Interviewer: The target is the bacterial 16S rRNA (guanine(966)-N(2))-methyltransferase RsmD: MNKPQYSDESLRVIGGKAKGRKLLSDKGLNTRPTADKVKESIFNILPGYFKDKEVLDLFAGTGNLGIEALSRGALKAVFIESSRHVLPVLEKNLKNCGFTDISQIIGTTVDKGIKILERRRNRFDFIFLDPPYRKGILKDTLMRVSRSEILKDNTLVIAEHSYSEMVEGEIERLILTDQRRYGTTLISFFELKTN

The starting binder is a nanobody, numbered sequentially along its chain: EVQLVESGGGLVQPGGSLRLSCAASGYTVRIFAAGWYRQAPGKGREFVAAITRLGGADYADSVKGRFTISRDNSKNTVYLQMNSLRAEDTAVYYCAAFVSLGTFQAYWGQGTQVTVSS

In silico complex, binder last:
């Protein structure tokens, strides 16, 4: 059995209780080099902002965003990931960071996972989307989230996507309220429209 | 450059009210998210309240029902209305704001003193 290997640019937890822990990947340790600064732009918005919050990571992958939220004091996180290859890595990362007991992994597609969460009447303060860079998935996911019953009035939806993938300023009930660029990556923040 | 200026602090009796203001200055500055924090003598800085651009608000348990955070986007100003003040609310209150097109970190004001004493 091959041991996971780390690279100089491997993903790691950058703040909070698990600061410095490296995160494994299912394709070895060759990950994008911009993750630390992207996470800074998300997680340093306001000190303590994630404390005692409920978090959903919709395209969880190896858990990068949801684990960072837990390290920053989130109460619980749910991770939706359908890949059989990725799920063991996600589980290992959660265990290595000590977050197993405050995490739930739902090994389904995003749509099925949202239906499960609706049935259980789960609602989230933060929802992370890091979908694969395929045309239409980001928009379709934002529409699905907008129509779902997993939102609170104060939910912040945070999407990481390519700069080449345009998002609309309004997607049904979700309003784009801020956008940050780091290299070729955009971080888009959506809030729930209220009347 | 972005500067945050707090005002509205002062001395007040228990049960009284104060309204704190935090004004952001700078050309084309828009606050995305803002918060109020406080630091009592000998203690660490603690979270009080936060507000997002569309008005989603969050509060520390110790102030829920007594404090209200609000914003006036036309003035780039964030407010903290503090009612039913208690001695334990005595602290220096700091505004923090994350502005659009700003840095990856919050800007901080220099603080305003609130003293609740009989």
């Amino acid at each position: 059995m091959n041991k996971p290997q780390y690279s100089d640019e491997s993903l790691r937890v950058i703040g909070g209780k698990a600061k410095g822990r490296k995160l494994l990947s299912d394709k070895g340790l060759n990950t994008r080099p911009t993750a630390d600064k992207v996470k800074e732009s998300i997680f340093n918005i306001l000190p303590g902002y994630f404390k005692d919050k409920e978090v959903l990571d919709l395209f969880a992958g190896t858990g990068n965003l949801g684990i960072e939220a837990l390290s920053r004091g989130a109460l619980k996180a749910v991770f939706i990931e359908s890949s059989r290859h990725v799920l063991p890595v996600l589980e290992k990362n959660l265990k290595n960071c000590g977050f197993t007991d405050i995490s739930q992994i739902i090994g389904t597609t995003v749509d099925k996972g949202i239906k499960i969460l609706e049935r259980r009447r789960n609602r989230f303060d933060f929802i992370f989307l890091d979908p694969p860079y395929r045309k239409g998935i980001l928009k379709d996911t934002l529409m699905r989230v907008s129509r779902s019953e997993i939102l609170k009035d104060n939910t912040l939806v945070i999407a990481e996507h390519s700069y080449s993938e345009m998002v609309e300023g309004e997607i049904e009930r979700l309003i784009l309220t801020d956008q940050r660029r780091y290299g070729t990556t955009l971080i888009s923040f959506f809030e729930l429209k209220t009347n | 450059e972005v500067q945050l200026v707090e005002s509205g602090g002062g001395l007040v009796q228990p049960g009284g009210s104060l309204r704190l203001s935090c004004a952001a200055s700078g050309y084309t500055v828009r606050i995305f998210a803002a918060g109020w924090y406080r630091q009592a003598p000998g203690k660490g800085r603690e979270f009080v309240a936060a507000i997002t651009r569309l008005g989603g608000a969050d509060y520390a348990d110790s102030v829920k029902g007594r404090f209200t955070i609000s914003r006036d986007n036309s003035k780039n100003t964030v407010y903290l209305q503090m009612n039913s003040l208690r001695a334990e609310d005595t602290a220096v209150y700091y505004c923090a704001a994350f502005v659009s097109l700003g840095t990856f970190q919050a800007y901080w004001g220099q603080g305003t003193q609130v003293t609740v004493s009989s």

How does it sit?

Designer: It lies across a helix, a loop and neighboring strands. In CDR1, binder F32 rests against target I45, L156, T177, D178 and F189. CDR2 meets target Y49, K53, I175, T177 and E191, while CDR3 reaches S41, I45, R180 and Y182. The binder's framework residues Y37 and W108 flank target P47. All structures and binding changes here come from computational prediction, not measurement.

Interviewer: Binder L101, in CDR3, has no lasting contact. Does L101G leave the target more firmly bound?

Designer: Yes, more firmly in the prediction, so this mutant becomes the incumbent, the design to beat. G101 just grazes target R180, and binder R30 gains a hydrogen bond to the target's T177 backbone. Glycine may let the loop settle more comfortably.

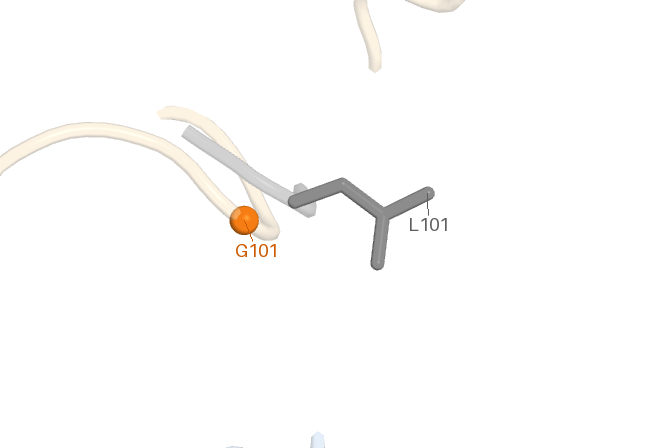
L101G, with no target residue near enough to draw; close-ups show old side chains gray, new ones orange and target residues blue. Only one of the repeated predictions is pictured each time, with dashes for its possible hydrogen bonds; the text counts only contacts that most of the models share.

Interviewer: Binder F32 lies against target L156, T177, D178 and F189, and F98 in CDR3 against I45 and R180. Does F32I with F98E weaken or strengthen binding?

Designer: It greatly weakens predicted binding, leaving no reliable pose. Removing both rings and putting a charge beside target I45 probably disrupts the hydrophobic center, though I can't divide the blame.

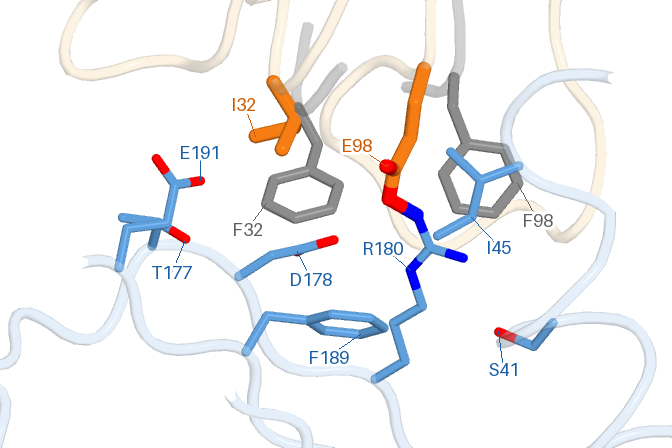
F32I and F98E, with target I45, T177, R180 and F189.

Interviewer: Binder R53, in CDR2, leans on target T177 and hydrogen-bonds to E191 through its backbone. Should I prioritize R53K?

Designer: No particular reason; predicted binding is about unchanged, and the incumbent stays. Lysine keeps both contacts, although binder R30 loses its bond to target T177. Either long, positive side chain seems to serve.

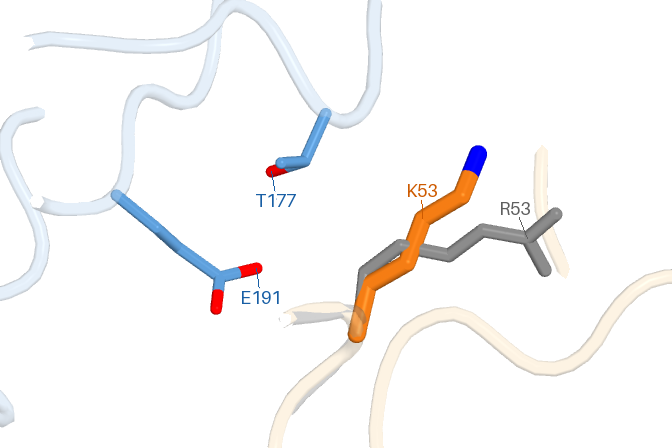
R53K, with target T177 and E191.

Interviewer: Binder R30, in CDR1, hydrogen-bonds to the target's T177 backbone, and T52, in CDR2, to E191. How does the R30Y, T52K mutant compare?

Designer: It's predicted to bind more tightly, and both substitutions carry forward. Y30 hydrogen-bonds to target D178. K52 stretches along target Y49, L156 and E191 and bonds to the N154 backbone. Binder R53 picks up the T177 backbone bond, while S100 loses target D178 and F104 loses K37. Lysine's reach and charge plausibly suit the pocket beside acidic E191, but either substitution could drive the gain.

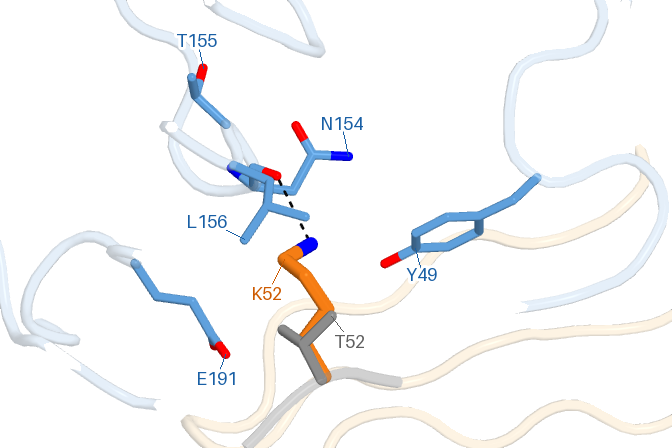
T52K, with target Y49, N154, L156 and E191.

Interviewer: Binder G55, in CDR2, skims target E191, and A96, at the base of CDR3, skims L46. What's the outcome of G55I with A96V?

Designer: A large predicted reduction, with no trustworthy placement. Branched side chains may crowd these spots, or the CDR2 turn may need glycine's flexibility.

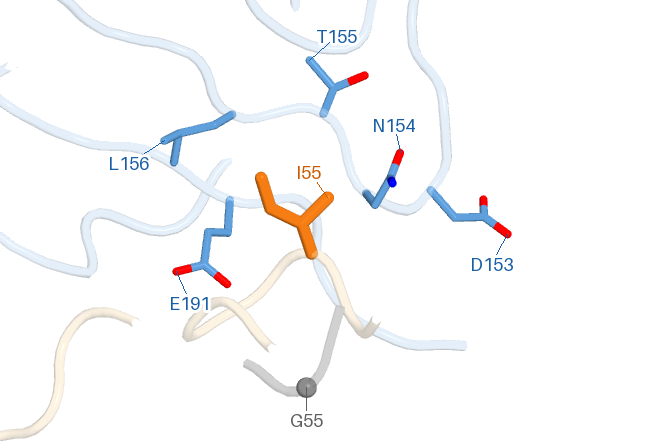
G55I laid onto the earlier design's pose, with target N154, L156 and E191.

Interviewer: Binder G56, also in CDR2, makes no consistent contact. Is G56R a gain-of-binding mutant?

Designer: No, it's computed to be neutral and isn't kept. The arginine hydrogen-bonds to the target's D153 and K193 backbones and touches D153, N154 and T194, while binder K52 loses L156. Contacts at an exposed rim may barely repay the cost of immobilizing a flexible side chain.

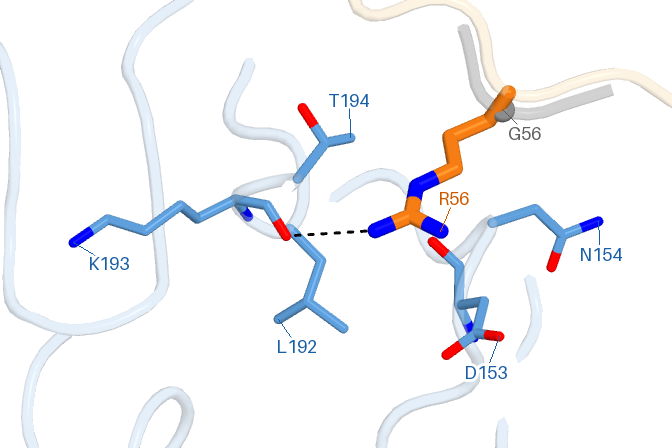
G56R, with target D153, N154, K193 and T194.

Interviewer: Binder G35, in CDR1, brushes target L46, and F98 covers I45 and R180. Do G35Y and F98L together give a firmer hold?

Designer: No, a far less firm one is predicted, without a dependable pose. Tyrosine may not fit where glycine sits, and leucine may cover less than the ring does. Either could be responsible.

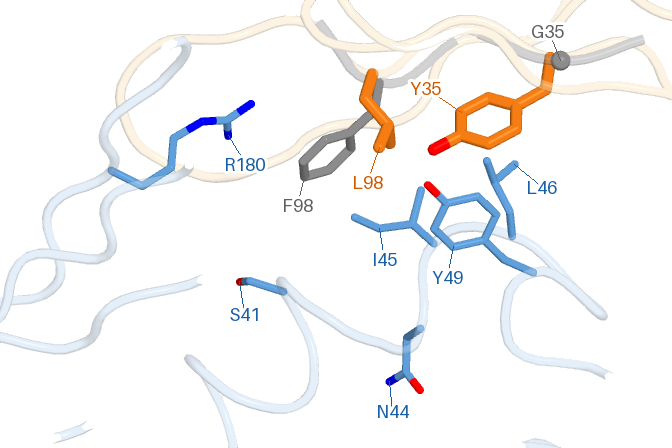
G35Y and F98L, with target I45, L46 and R180.

Interviewer: The backbone of binder V99, in CDR3, hydrogen-bonds to target R180. Does V99D strengthen or weaken binding?

Designer: It weakens it in the model. That bond survives, but no salt bridge to R180 appears. Binder S100 gains a bond to target D178, while Y30 loses its own and R53 loses its bond to the T177 backbone. The added negative charge may unsettle the loops around acidic D178.

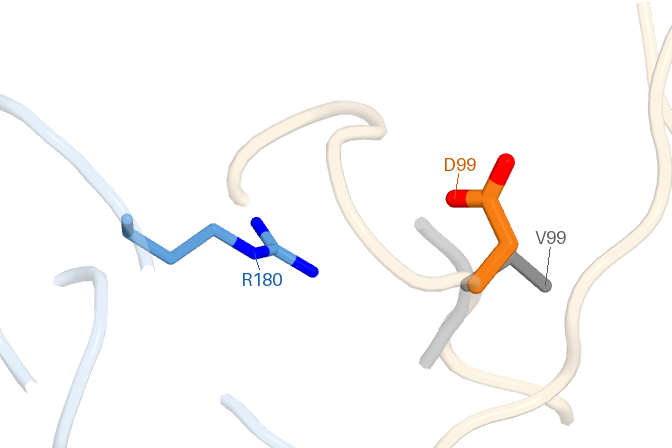
V99D, with target R180.

Interviewer: In the incumbent, binder F32 touches target I45, L156, T177, D178 and F189, and F104 in CDR3 touches S41. Should I prioritize F32M with F104Y?

Designer: No, deprioritize it; predicted binding falls steeply. M32 keeps only target T177 and D178, and binder Y30 loses its D178 bond, although Y104 spreads over target K37, S41 and Y182. I suspect methionine fills the hydrophobic patch poorly, but the tyrosine could also contribute.

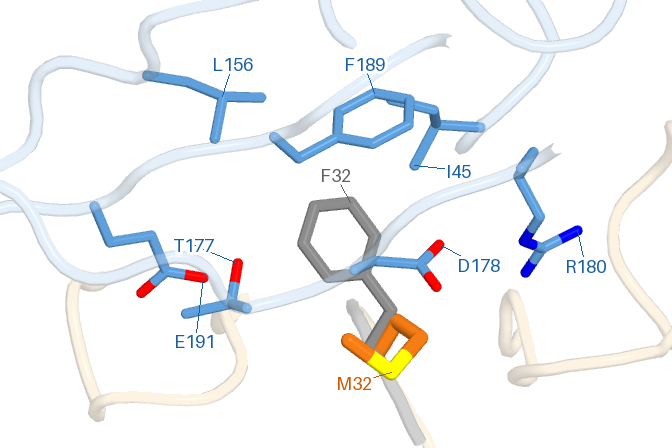
F32M, with target I45, L156, T177, D178 and F189.

Interviewer: Binder L54, in CDR2, nestles against target I175, T177 and E191, with a backbone bond to E191. G35 lightly touches target L46. How does G35D with L54M compare?

Designer: It's expected to bind far more weakly, and no convincing pose emerges. Burying a charge near target L46 seems costlier than exchanging two hydrophobic residues, though neither substitution is tested alone.

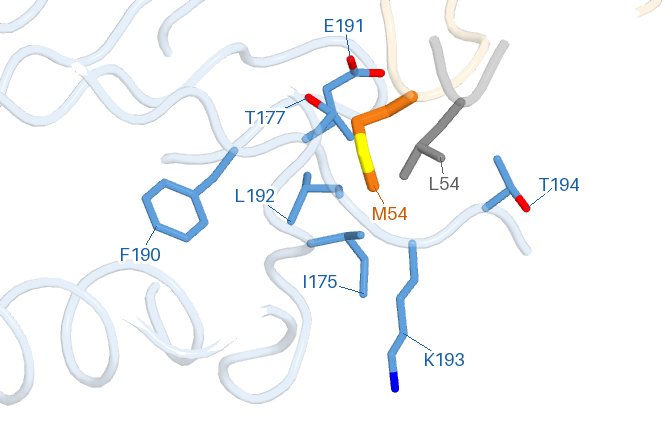
L54M laid onto the earlier design's pose, with target I175, T177 and E191.

Interviewer: Binder A34, in CDR1, only just reaches target L46. What's the outcome of A34M?

Designer: A large reduction in predicted binding. Methionine finds no stable contact, binder A33 loses target L46, and Y30 loses D178. This position usually faces the nanobody's core, so extra bulk may displace CDR1 from within.

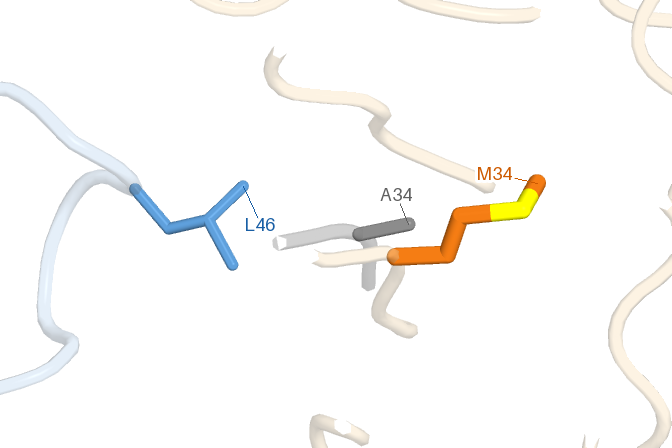
A34M, with target L46.

Interviewer: Binder R53 touches target T177 and bonds to its backbone and to E191. Binder D58, in CDR2, forms a salt bridge with target K53 and a hydrogen bond with N154. Does R53Q with D58W gain binding?

Designer: No, it loses heavily in the prediction. Q53 keeps everything but the T177 hydrogen bond. W58 lies against target Y49, K53 and N154 without aspartate's polar bonds, and binder Y30 loses D178. Added surface apparently can't replace those specific pairings.

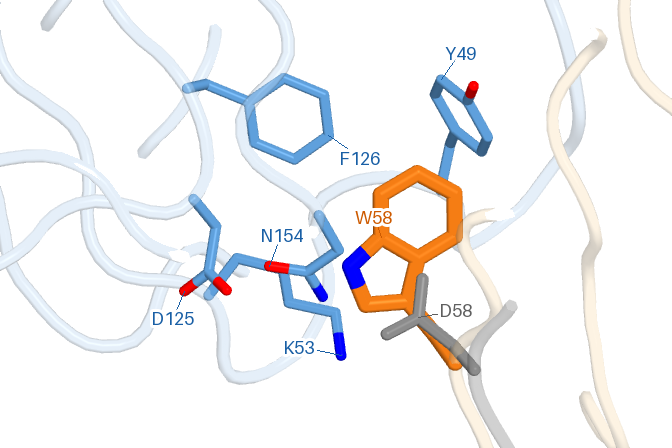
D58W, with target Y49, K53 and N154.

Interviewer: Binder Y30 bonds to target D178, and D58 to K53 and N154. Is the target held more firmly with Y30R and D58G?

Designer: No, much less firmly, as modelled. Neither new residue keeps a regular contact. Earlier designs tolerate arginine at 30, which makes me suspect the missing salt bridge, though the reversion may cost something too.

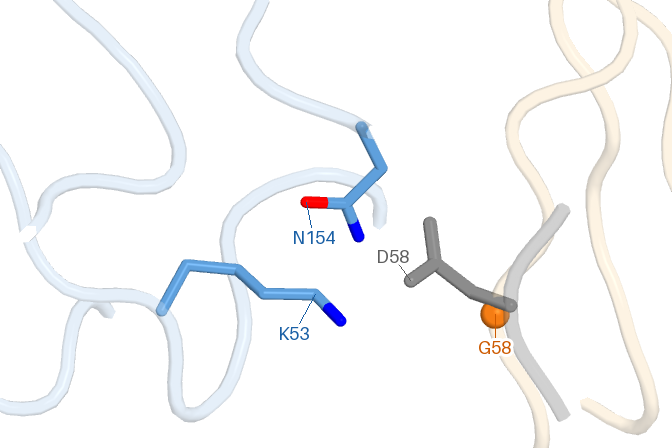
D58G, with target K53 and N154.

Interviewer: Binder K52 runs along target Y49, L156 and E191 and bonds to the N154 backbone. S100, in CDR3, grazes target R180. Do K52R and S100Q weaken or strengthen binding?

Designer: They weaken predicted binding. R52 keeps lysine's contacts, adds a hydrogen bond to target Y49 and leans on N154, while Q100 touches D178. But binder Y30 loses its D178 bond, and R53 loses its T177 packing and E191 bond. The larger side chains may push their neighbors out of place.

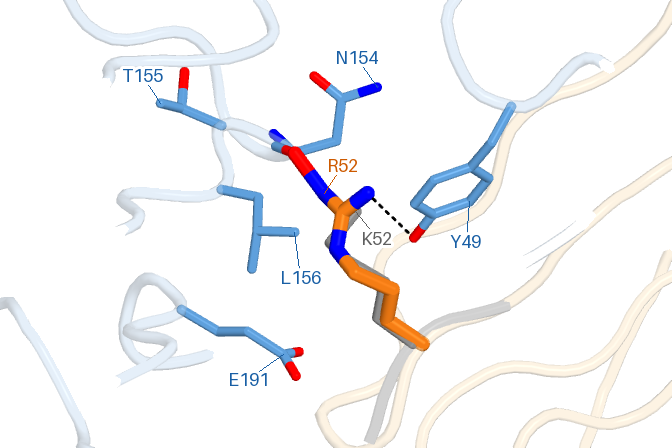
K52R, with target Y49, N154, L156 and E191.

Interviewer: With binder R53 engaging target T177 and E191, and S100 skimming R180, should I prioritize R53S with S100D?

Designer: No, computed binding falls sharply. S53 bonds to target E191 but abandons T177, and D100 sits near target D178, where like charges should repel. Binder F104 gains target R180, but Y30 loses D178, F32 loses T177 and V99 loses R180. Both shortening and repulsion could contribute.

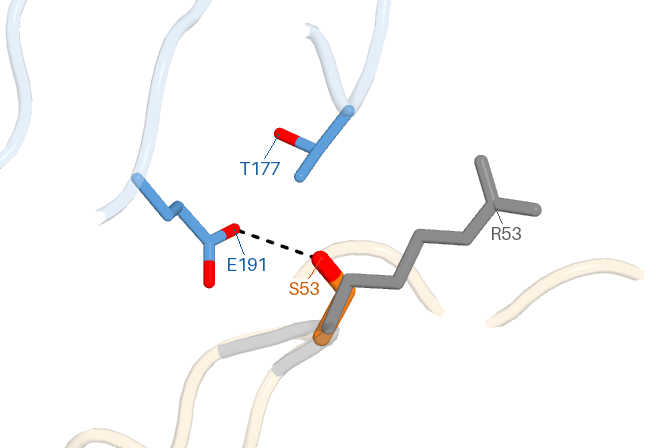
R53S, with target T177 and E191.

Interviewer: Binder T28, in CDR1, has no persistent contact. How does T28N compare with the incumbent?

Designer: It's predicted to bind about equally, so the incumbent stands. Asparagine also stays clear of the target, which probably explains the indifference.

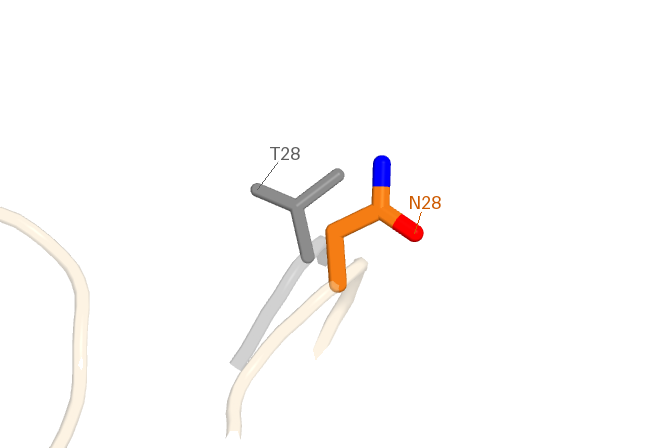
T28N, with no target residue near enough to draw.

Interviewer: Binder G55 brushes target E191, and D58 pairs with target K53 and N154. What's the outcome of G55S with D58K?

Designer: A large predicted reduction, with no credible pose. Lysine would face target K53, turning attraction into repulsion, and serine may strain the turn. Their effects can't be separated.

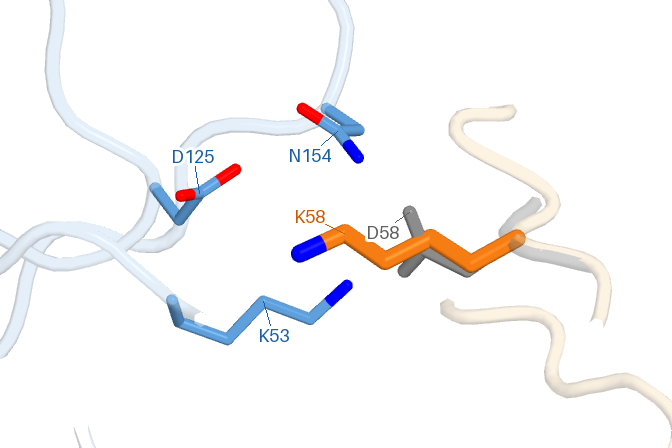
D58K laid onto the earlier design's pose, with target K53, D125 and N154.

Interviewer: Binder A33, in CDR1, sits against target L46, and F104 against S41. Should A33I with F104G count as a gain-of-binding mutant?

Designer: Yes, it gains predicted binding and becomes the incumbent. I33 spans target I45, L46 and Y49, while binder F32 gives up I45 and L156. G104 lightly touches target E40, S41, N44, R180 and Y182. Isoleucine plausibly fills the hydrophobic patch, and glycine may let CDR3 approach the helix, but neither earns the credit alone.

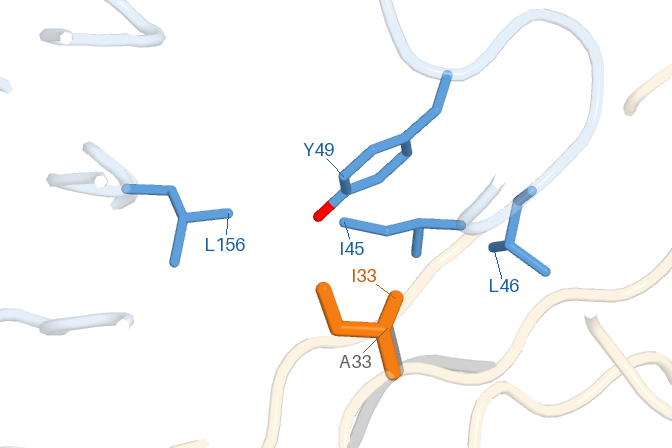
A33I, with target I45, L46, Y49 and L156.

Interviewer: Which design is best overall?

Designer: That one, carrying R30Y, A33I, T52K, L101G and F104G. It has a confidently modelled interface and far better predicted binding than the start: EVQLVESGGGLVQPGGSLRLSCAASGYTVYIFIAGWYRQAPGKGREFVAAIKRLGGADYADSVKGRFTISRDNSKNTVYLQMNSLRAEDTAVYYCAAFVSGGTGQAYWGQGTQVTVSS

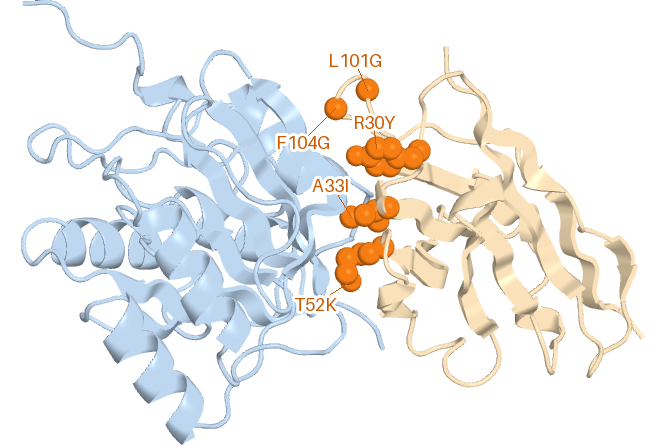
The final complex, with the target pale blue, the binder pale orange and side chains that differ from the start as orange spheres.

Interviewer: What does this target want from a binder?

Designer: The predictions favor a hydrophobic center: binder F32 against target T177 and F189, I33 across I45, L46 and Y49, F98 on I45 and R180, and L54 by I175, with Y37 and W108 around P47.

Around it they favor well-placed polar partners: binder Y30 bonding to target D178, K52 reaching the N154 backbone, a long positive residue at 53 along T177, and acidic D58 opposite target K53. Glycine suits binder 101 and, alongside I33, 104.

They disfavor bulk at binder 34 and aspartate at 99. From paired substitutions only, they also caution against aspartate at 100, replacing G35, G55 or D58, and removing the rings at 32 and 98. Extra contacts offer little predicted benefit when they lie at the rim or displace existing bonds.